The binder covers a patch of β-strands and adjoining loops on a cold shock CspA family protein from Nocardia puris, where aromatic and aliphatic side chains lie among charged ones. All structures and outcomes here come from computation, and experiments might tell a different story.

Target sequence: MQAEHTLTPDTEERCGVVVWFNAETGWGIVEDGDLRAIVRRDGLDLTRLRRGTTLQTGQRIAFRVRLRGSDFEAHAVADPDRRQSE

Starting nanobody: QVQLVESGGGLVRPGGSLRLSCAASGSTSGISTMGWYRQAPGKQRELVARINGSGLAAYADSVKGRFTISRDNAKNAVYLQMNSLKPEDTAVYYCNAKIITRDMKEYWGQGTQVTVSS

A model of the two together, with the target as the first chain:
Amino acid sequence: MQAEHTLTPDTEERCGVVVWFNAETGWGIVEDGDLRAIVRRDGLDLTRLRRGTTLQTGQRIAFRVRLRGSDFEAHAVADPDRRQSE
Amino acid sequence: QVQLVESGGGLVRPGGSLRLSCAASGSTSGISTMGWYRQAPGKQRELVARINGSGLAAYADSVKGRFTISRDNAKNAVYLQMNSLKPEDTAVYYCNAKIITRDMKEYWGQGTQVTVSS
């Protein structure tokens, strides 16, 4: 099945919080105000995260949003104060 | 529990416009994304457009530049402005809402028919 989609330009980096994350399944939910997005382990920027491959409920994060399939997903997830990529 | 009610479908000539509306009611506080899908006879249901709570929108290539999705967060309503309609846009259009939680709830409307013909 082919899903047709047009990507909006990647969003500016935003700050939000982890709603929850399941380290066994490798996915979770993040939010910033009215925005909720799925986060998967492959969306974590491991060079900019202190806790490695997991996130904790209530953790503050920086992230961008992309469309993946039919869902908006967080990616480039990092600690807000880490400056390894800029 | 979320109920979605579509309106605005109808018959229109090629090149015409229609505006679809969808209102959500019930336990709507958790709705994170809303969108429109369509299904023509004998074809699979396909995504037309989606919009998240911040207003970020995405479109199928076949409708880009002709359709615009918008959202009123206070009313939990979503709209689809369809311009420059073509016969191939003929389908039943379904409103969709997703509550992004650990259980991932998805809700569908009953659909509204859009027919584009001479």
């Amino acid at each position: 099945m082919q899903a047709e989609h047009t990507l909006t330009p990647d969003t500016e980096e935003r700050c939000g919080v982890v709603v929850w994350f399941n380290a066994e399944t490798g996915w979770g939910i993040v939010e910033d105000g009215d925005l909720r997005a799925i986060v998967r382990r492959d969306g974590l920027d491991l060079t900019r995260l202190r806790r490695g491959t997991t996130l904790q409920t209530g953790q503050r994060i920086a992230f961008r949003v992309r469309l993946r399939g039919s869902d908006f997903e967080a990616h480039a997830v990092a600690d807000p104060d880490r400056r390894q990529s800029e | 529990q979320v109920q979605l009610v579509e309106s605005g479908g109808g018959l229109v000539r090629p090149g015409g416009s229609l505006r679809l509306s969808c209102a959500a009611s019930g336990s709507t506080s958790g709705i994170s994304t809303m969108g429109w899908y369509r299904q023509a006879p004998g074809k699979q249901r396909e995504l037309v457009a989606r919009i998240n709570g911040s207003g970020l929108a995405a479109y199928a290539d076949s409708v880009k530049g002709r359709f615009t999705i918008s959202r009123d967060n206070a009313k939990n309503a979503v709209y689809l402005q369809m311009n420059s309609l073509k016969p191939e846009d003929t389908a039943v259009y379904y409103c969709n809402a997703k509550i992004i939680t650990r259980d991932m709830k998805e809700y569908w409307g009953q659909g509204t028919q859009v027919t584009v013909s001479s």

Residues are numbered sequentially along each chain, without an antibody numbering scheme. Initially, the binder's CDR1 and CDR2 gather around target F72, while CDR3 reaches target W20, W27, I29, I38 and D71. Each variant is built on the reference, the best design so far, and compared with it.

The first variant combines Y59I, at a CDR2 residue with no lasting target contact, and M104F, where a CDR3 methionine lies against target W27 and I38. The pair is expected to reduce affinity. No reliable binding mode emerges, so neither substitution can be singled out.

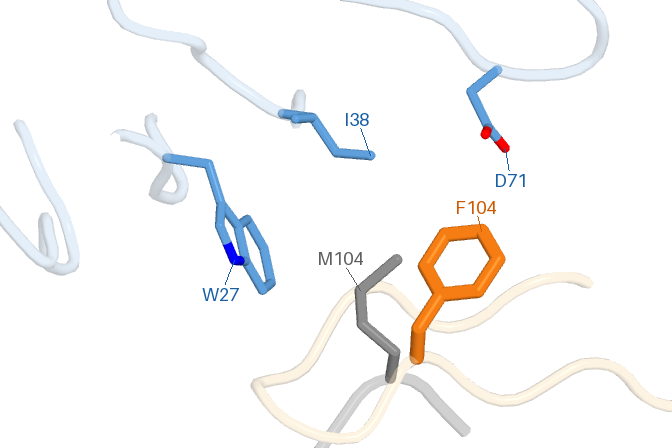
M104F beside target W27, I38 and D71, with the old side chain gray, the new one orange and target residues blue. The close-ups each come from a single predicted structure, whose polar contacts are dashed; the description keeps to bonds found in a majority of the models.

L56F alters a CDR2 leucine touching target T11, V65 and F72, and I100F a CDR3 isoleucine that meets target I29 and forms a backbone hydrogen bond to R36. Affinity is expected to fall sharply. The binder's placement becomes uncertain, perhaps because one or both rings are too bulky.

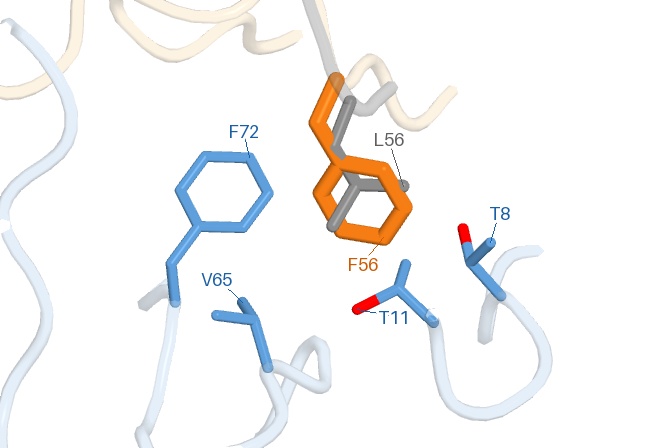
L56F with target T8, T11, V65 and F72.

I100V shortens the same isoleucine, while K105T replaces a CDR3 lysine that does not engage the target. This variant is expected to enhance affinity and becomes the reference. Valine preserves the contacts with target I29 and R36, and threonine stays uninvolved. Elsewhere, binder N52 reaches target L35 and binder K98 hydrogen-bonds to target S70, suggesting an indirect benefit from reseating the loops.

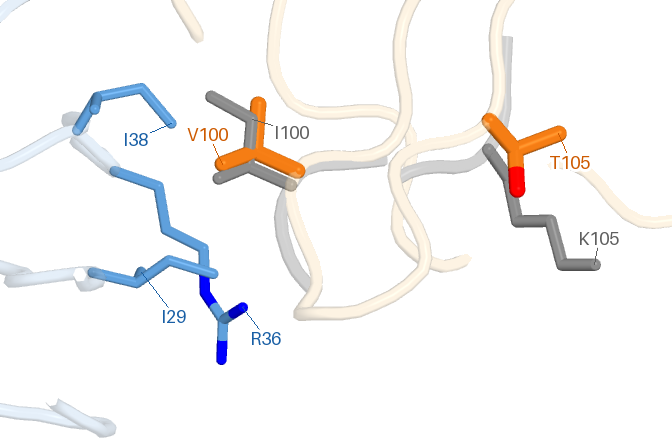
I100V and K105T with target I29, R36 and I38.

R50L removes a CDR2 arginine that rests against target S70 and F72 and hydrogen-bonds to the S70 backbone. Enhanced affinity is expected, and the substitution is carried forward. Leucine keeps both neighbors and adds target L67, while binder K98 takes up a bond to the S70 backbone and binder L56 reaches target P9. Extra nonpolar contact plausibly helps while the lysine makes up for the lost bond.

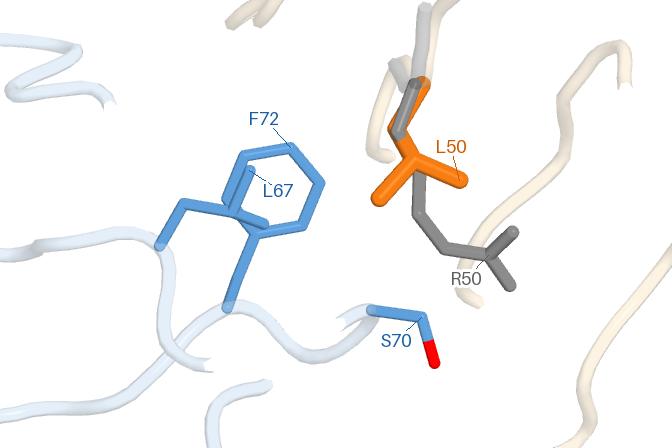
R50L among target L67, S70 and F72.

S32W enlarges a CDR1 serine that grazes target R36, and K98T replaces the CDR3 lysine that bonds to target S70 and forms a salt bridge with D71. Together they are expected to reduce affinity greatly. The complex is poorly defined. Threonine cannot supply the salt bridge, and tryptophan may also crowd the interface.

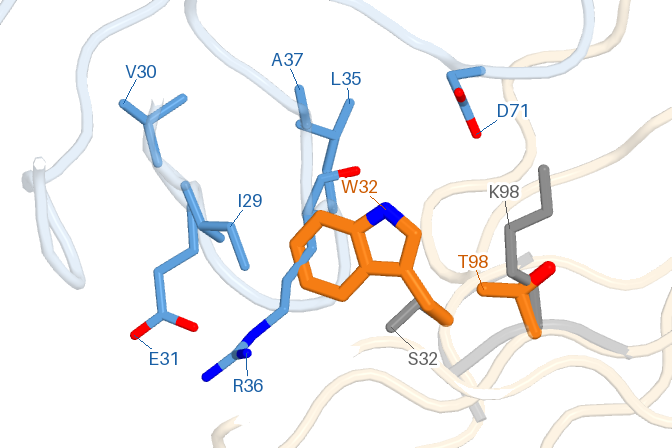
S32W and K98T laid onto the reference pose, with target I29, L35, R36 and D71.

The next variant makes S32A beside target R36, T33F at a CDR1 threonine touching target F72, and A58G at a CDR2 alanine touching target L7 and L67. It is expected to enhance affinity, and all three substitutions enter the reference. Alanine settles against R36, phenylalanine spans target I38, D71 and F72, and glycine retains only glancing contacts. Binder Y37 and L47 now meet target S70, while binder L50 shifts from S70 to D71 and V100 loses its bond to R36. The ring's wider coverage is an attractive explanation, though it is not tested alone.

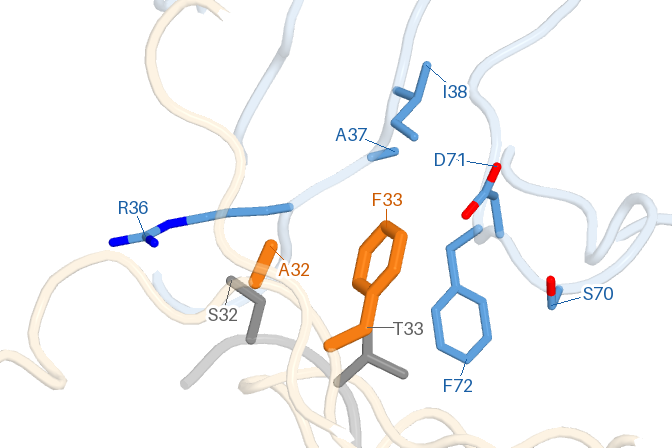
T33F and S32A with target R36, I38, D71 and F72.

G58L and R102L replace residues at the margins: the CDR2 glycine skims target L67 and F72, and the CDR3 arginine skims target W20 and W27. A large reduction in affinity is expected. With no dependable pose the cause is unclear, but light contact need not mean spare room.

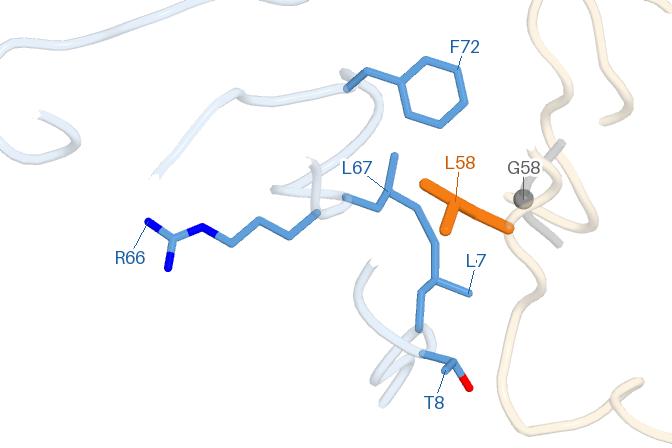
G58L near target L7, L67 and F72.

L56E puts a charge in place of the leucine against target V65 and F72, and T101P replaces a CDR3 threonine whose backbone bonds to target W20. This combination is expected to reduce affinity substantially, and the binder finds no settled position. Burying a carboxylate is probably costly, and proline may distort the loop.

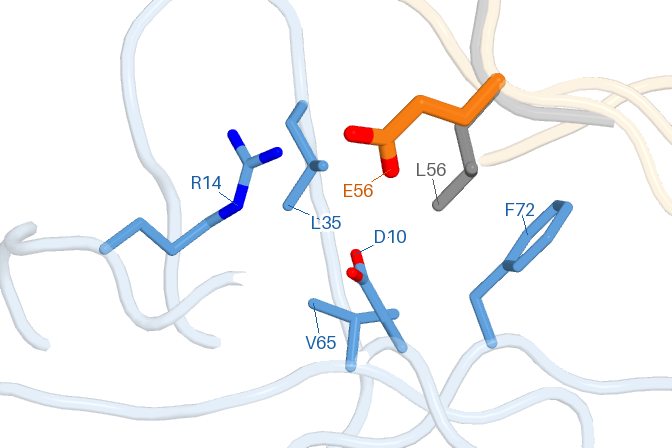
L56E laid onto the reference pose, with target R14, L35, V65 and F72.

In CDR1, G30P replaces a glycine whose backbone bonds to target R36, and F33L removes the ring touching target I38, D71 and F72. Much lower affinity is expected. The modelled pose is unreliable; proline may restrict the backbone, or leucine may cover too little surface.

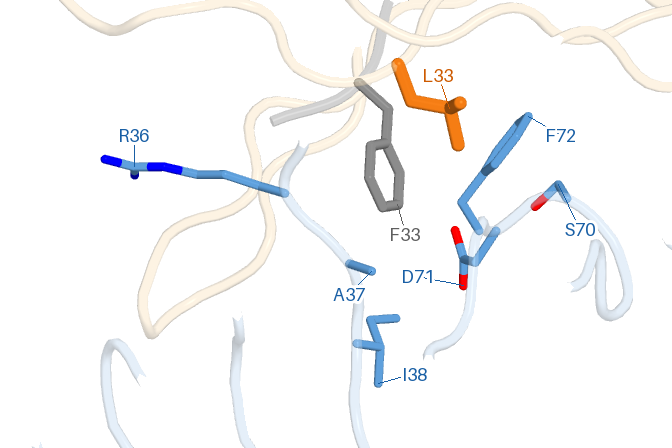
F33L with target R36, I38, D71 and F72.

I31L, G53R and G58I change CDR1 and CDR2 residues that only brush the target, at R36, at D34, and at L67 and F72, respectively. The set is expected to reduce affinity markedly. No convincing complex forms, possibly because side chains do not fit where the glycines were.

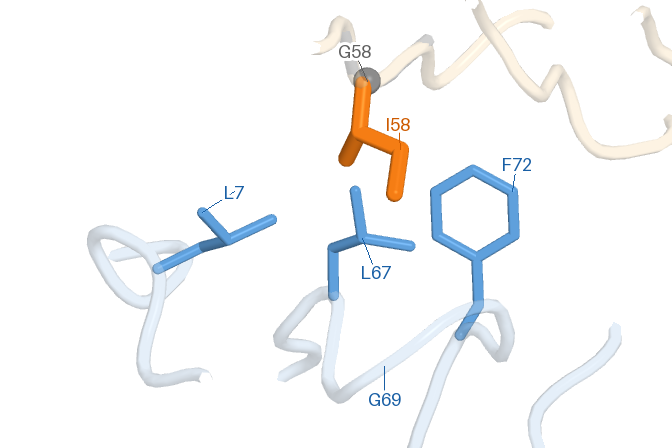
G58I laid onto the reference pose, with target L7, L67, G69 and F72.

S54W replaces a CDR2 serine that touches target L35 and makes a backbone-to-backbone hydrogen bond with D34. On its own, it is expected to reduce affinity severely. The pose is no longer well defined, which suggests that a large ring prevents the close approach of the two backbones.

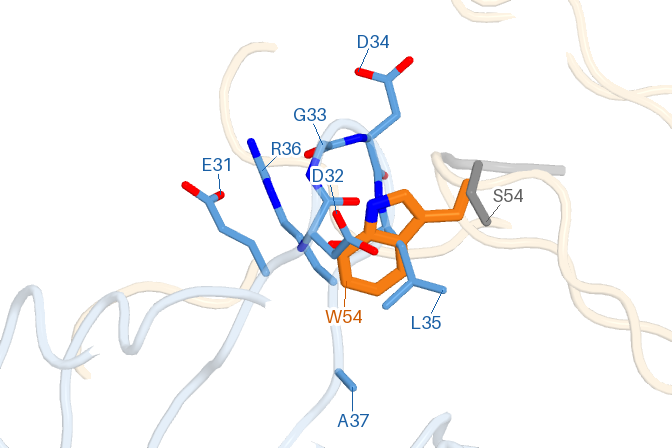
S54W laid onto the reference pose, with target D32, G33, D34 and L35.

S54R changes that serine again, alongside S29F at a CDR1 serine lightly touching target R36. Affinity is expected to drop steeply, and the docking is uncertain. Arginine could in principle pair with target D34, but its bulk may pose the same problem as tryptophan's. S29F could also contribute.

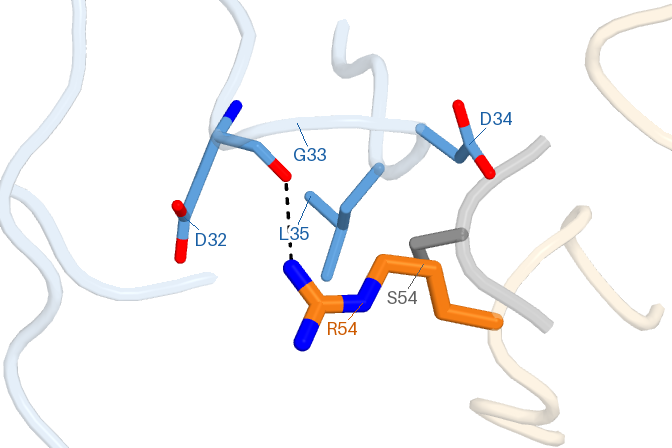
S54R with target D32, G33, D34 and L35.

L56E and T101P, at the contacts with target V65, F72 and W20, return with Y59S, which shrinks a tyrosine just reaching target L67. The expected result is a large loss of affinity. Again there is no trustworthy pose, so the serine does not appear to offset the other substitutions.

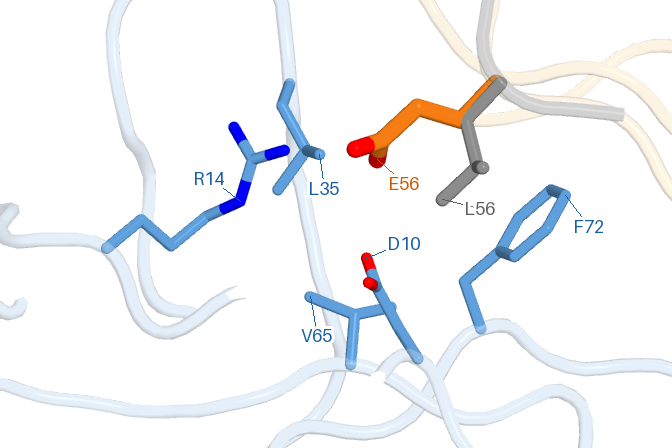
L56E laid onto the reference pose, with target D10, R14, V65 and F72.

L50Y replaces the leucine lying against target L67, D71 and F72. This single substitution is expected to reduce affinity greatly. The binder cannot be placed with confidence. Since both arginine and leucine fit here, the likely obstacle is the broad, rigid shape of the ring.

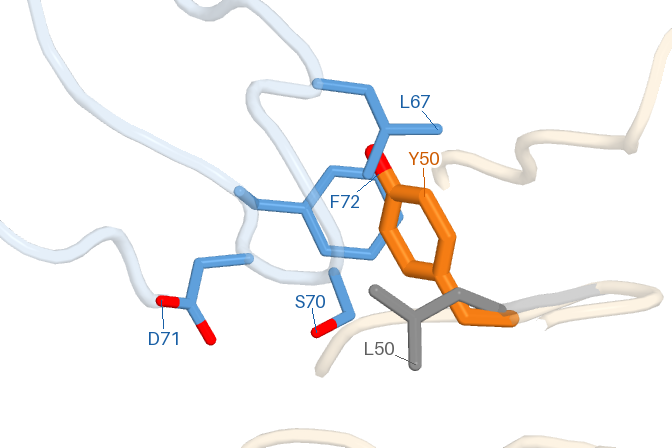
L50Y laid onto the reference pose, with target L67, S70, D71 and F72.

L50R restores arginine at that site, together with G30Q and T101Y at residues whose backbones bond to target R36 and W20, respectively. The variant is expected to enhance affinity and becomes the reference. Arginine touches target L67, S70 and F72 and regains its bond to the S70 backbone, while binder K98 and Y37 let go of S70. Glutamine keeps the R36 bond, tyrosine has no persistent contact, and binder M104 gains contact with target W27. Leucine was preferred earlier, so either the altered surroundings now suit arginine or the other substitutions supply the gain.

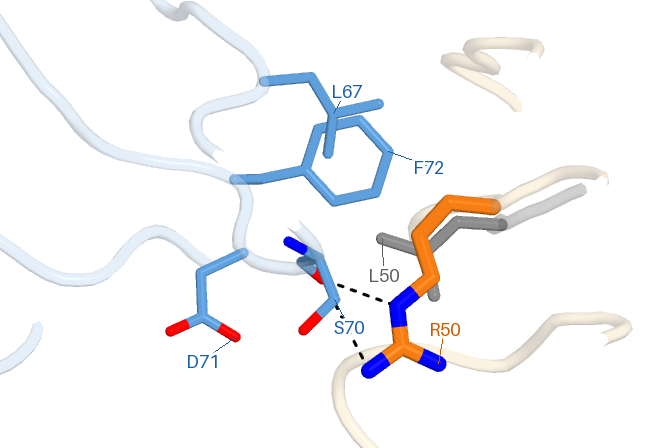
L50R among target L67, S70, D71 and F72.

S29H replaces a serine whose backbone now bonds to target R36, F33W enlarges the ring on target I38, D71 and F72, and L56N makes polar the side chain on target L7, V65 and F72. These are expected to reduce affinity considerably. Tryptophan keeps the ring's contacts and bonds to the target S70 backbone, and binder Y101 bonds to target W20. However, histidine disengages and asparagine only grazes target R14 and F72. Binder N52, S54 and V100 also lose links to the target's R36 backbone, D34 and I38, respectively, and these losses probably outweigh the gains.

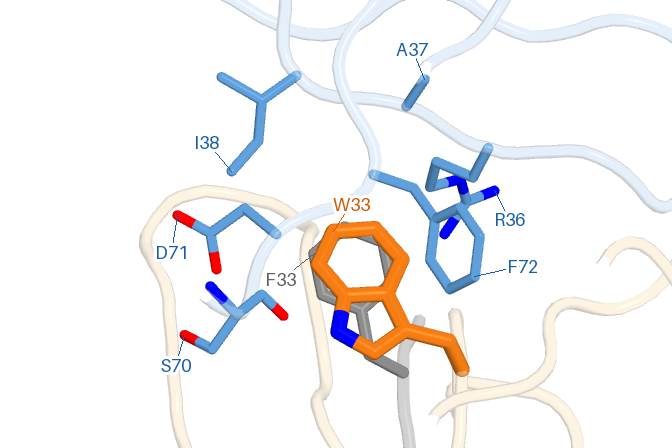
F33W with target I38, S70, D71 and F72.

N52L replaces a CDR2 asparagine that touches target L35 and F72 and bonds to the R36 backbone. It comes with L56Y, against target L7, V65 and F72, and M104F, against target W27 and I38. A large reduction in affinity is expected. Phenylalanine keeps its neighbors, leucine keeps its own but cannot hydrogen-bond, and tyrosine is left touching target T11 instead. Binder Y101 bonds to target W20, but binder S29, Q30 and S54 lose their backbone bonds, suggesting that the loops slip along target D34 to R36.

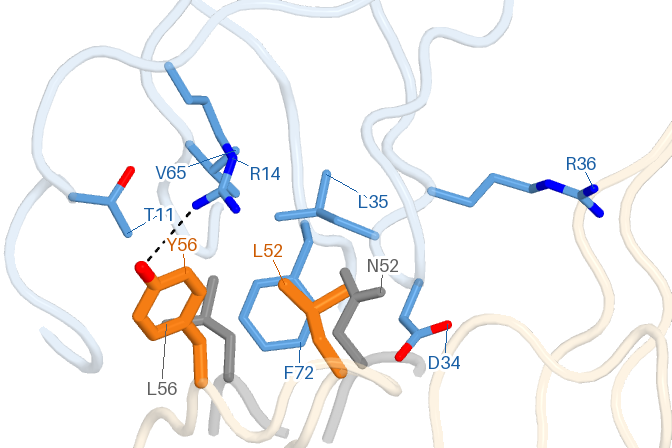
L56Y and N52L with target T11, L35, R36, V65 and F72.

The best design overall is the variant made with G30Q, L50R and T101Y. It differs from the start by G30Q, S32A, T33F, A58G, I100V, T101Y and K105T, has a confidently modelled interface, and is expected to bind far more tightly.

Final nanobody: QVQLVESGGGLVRPGGSLRLSCAASGSTSQIAFMGWYRQAPGKQRELVARINGSGLAGYADSVKGRFTISRDNAKNAVYLQMNSLKPEDTAVYYCNAKIVYRDMTEYWGQGTQVTVSS

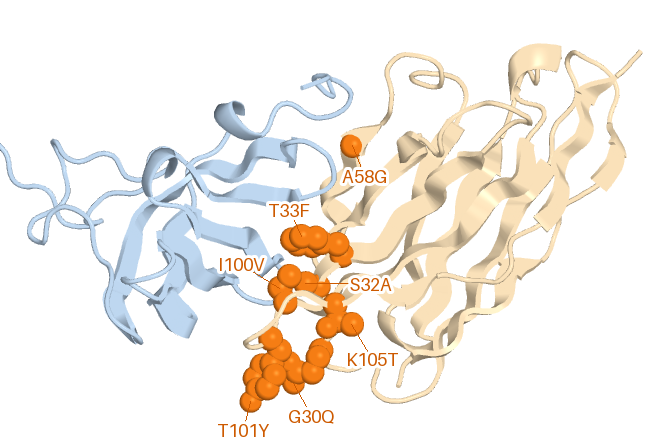
The final complex, with the target pale blue, the binder pale orange and side chains that differ from the start as orange spheres.

On this target, the predictions favor close-fitting nonpolar contact around F72 and the neighboring I38, V65 and L67. In the binder, that means phenylalanine at 33, leucine at 56, arginine or leucine at 50, valine at 100 and methionine at 104. They also favor hydrogen bonds along target D34 to R36, made by the binder's N52, a small serine at 54 and the backbone at 29 and 30, along with binder K98 opposite target D71. Binder positions 32, 53 and 58 appear best kept small. The clearest things to avoid are tyrosine at 50 and tryptophan at 54, each tested alone. Proline at 30 or 101 and polar or aromatic residues at 56 also look unfavorable, though that evidence comes only from combined substitutions.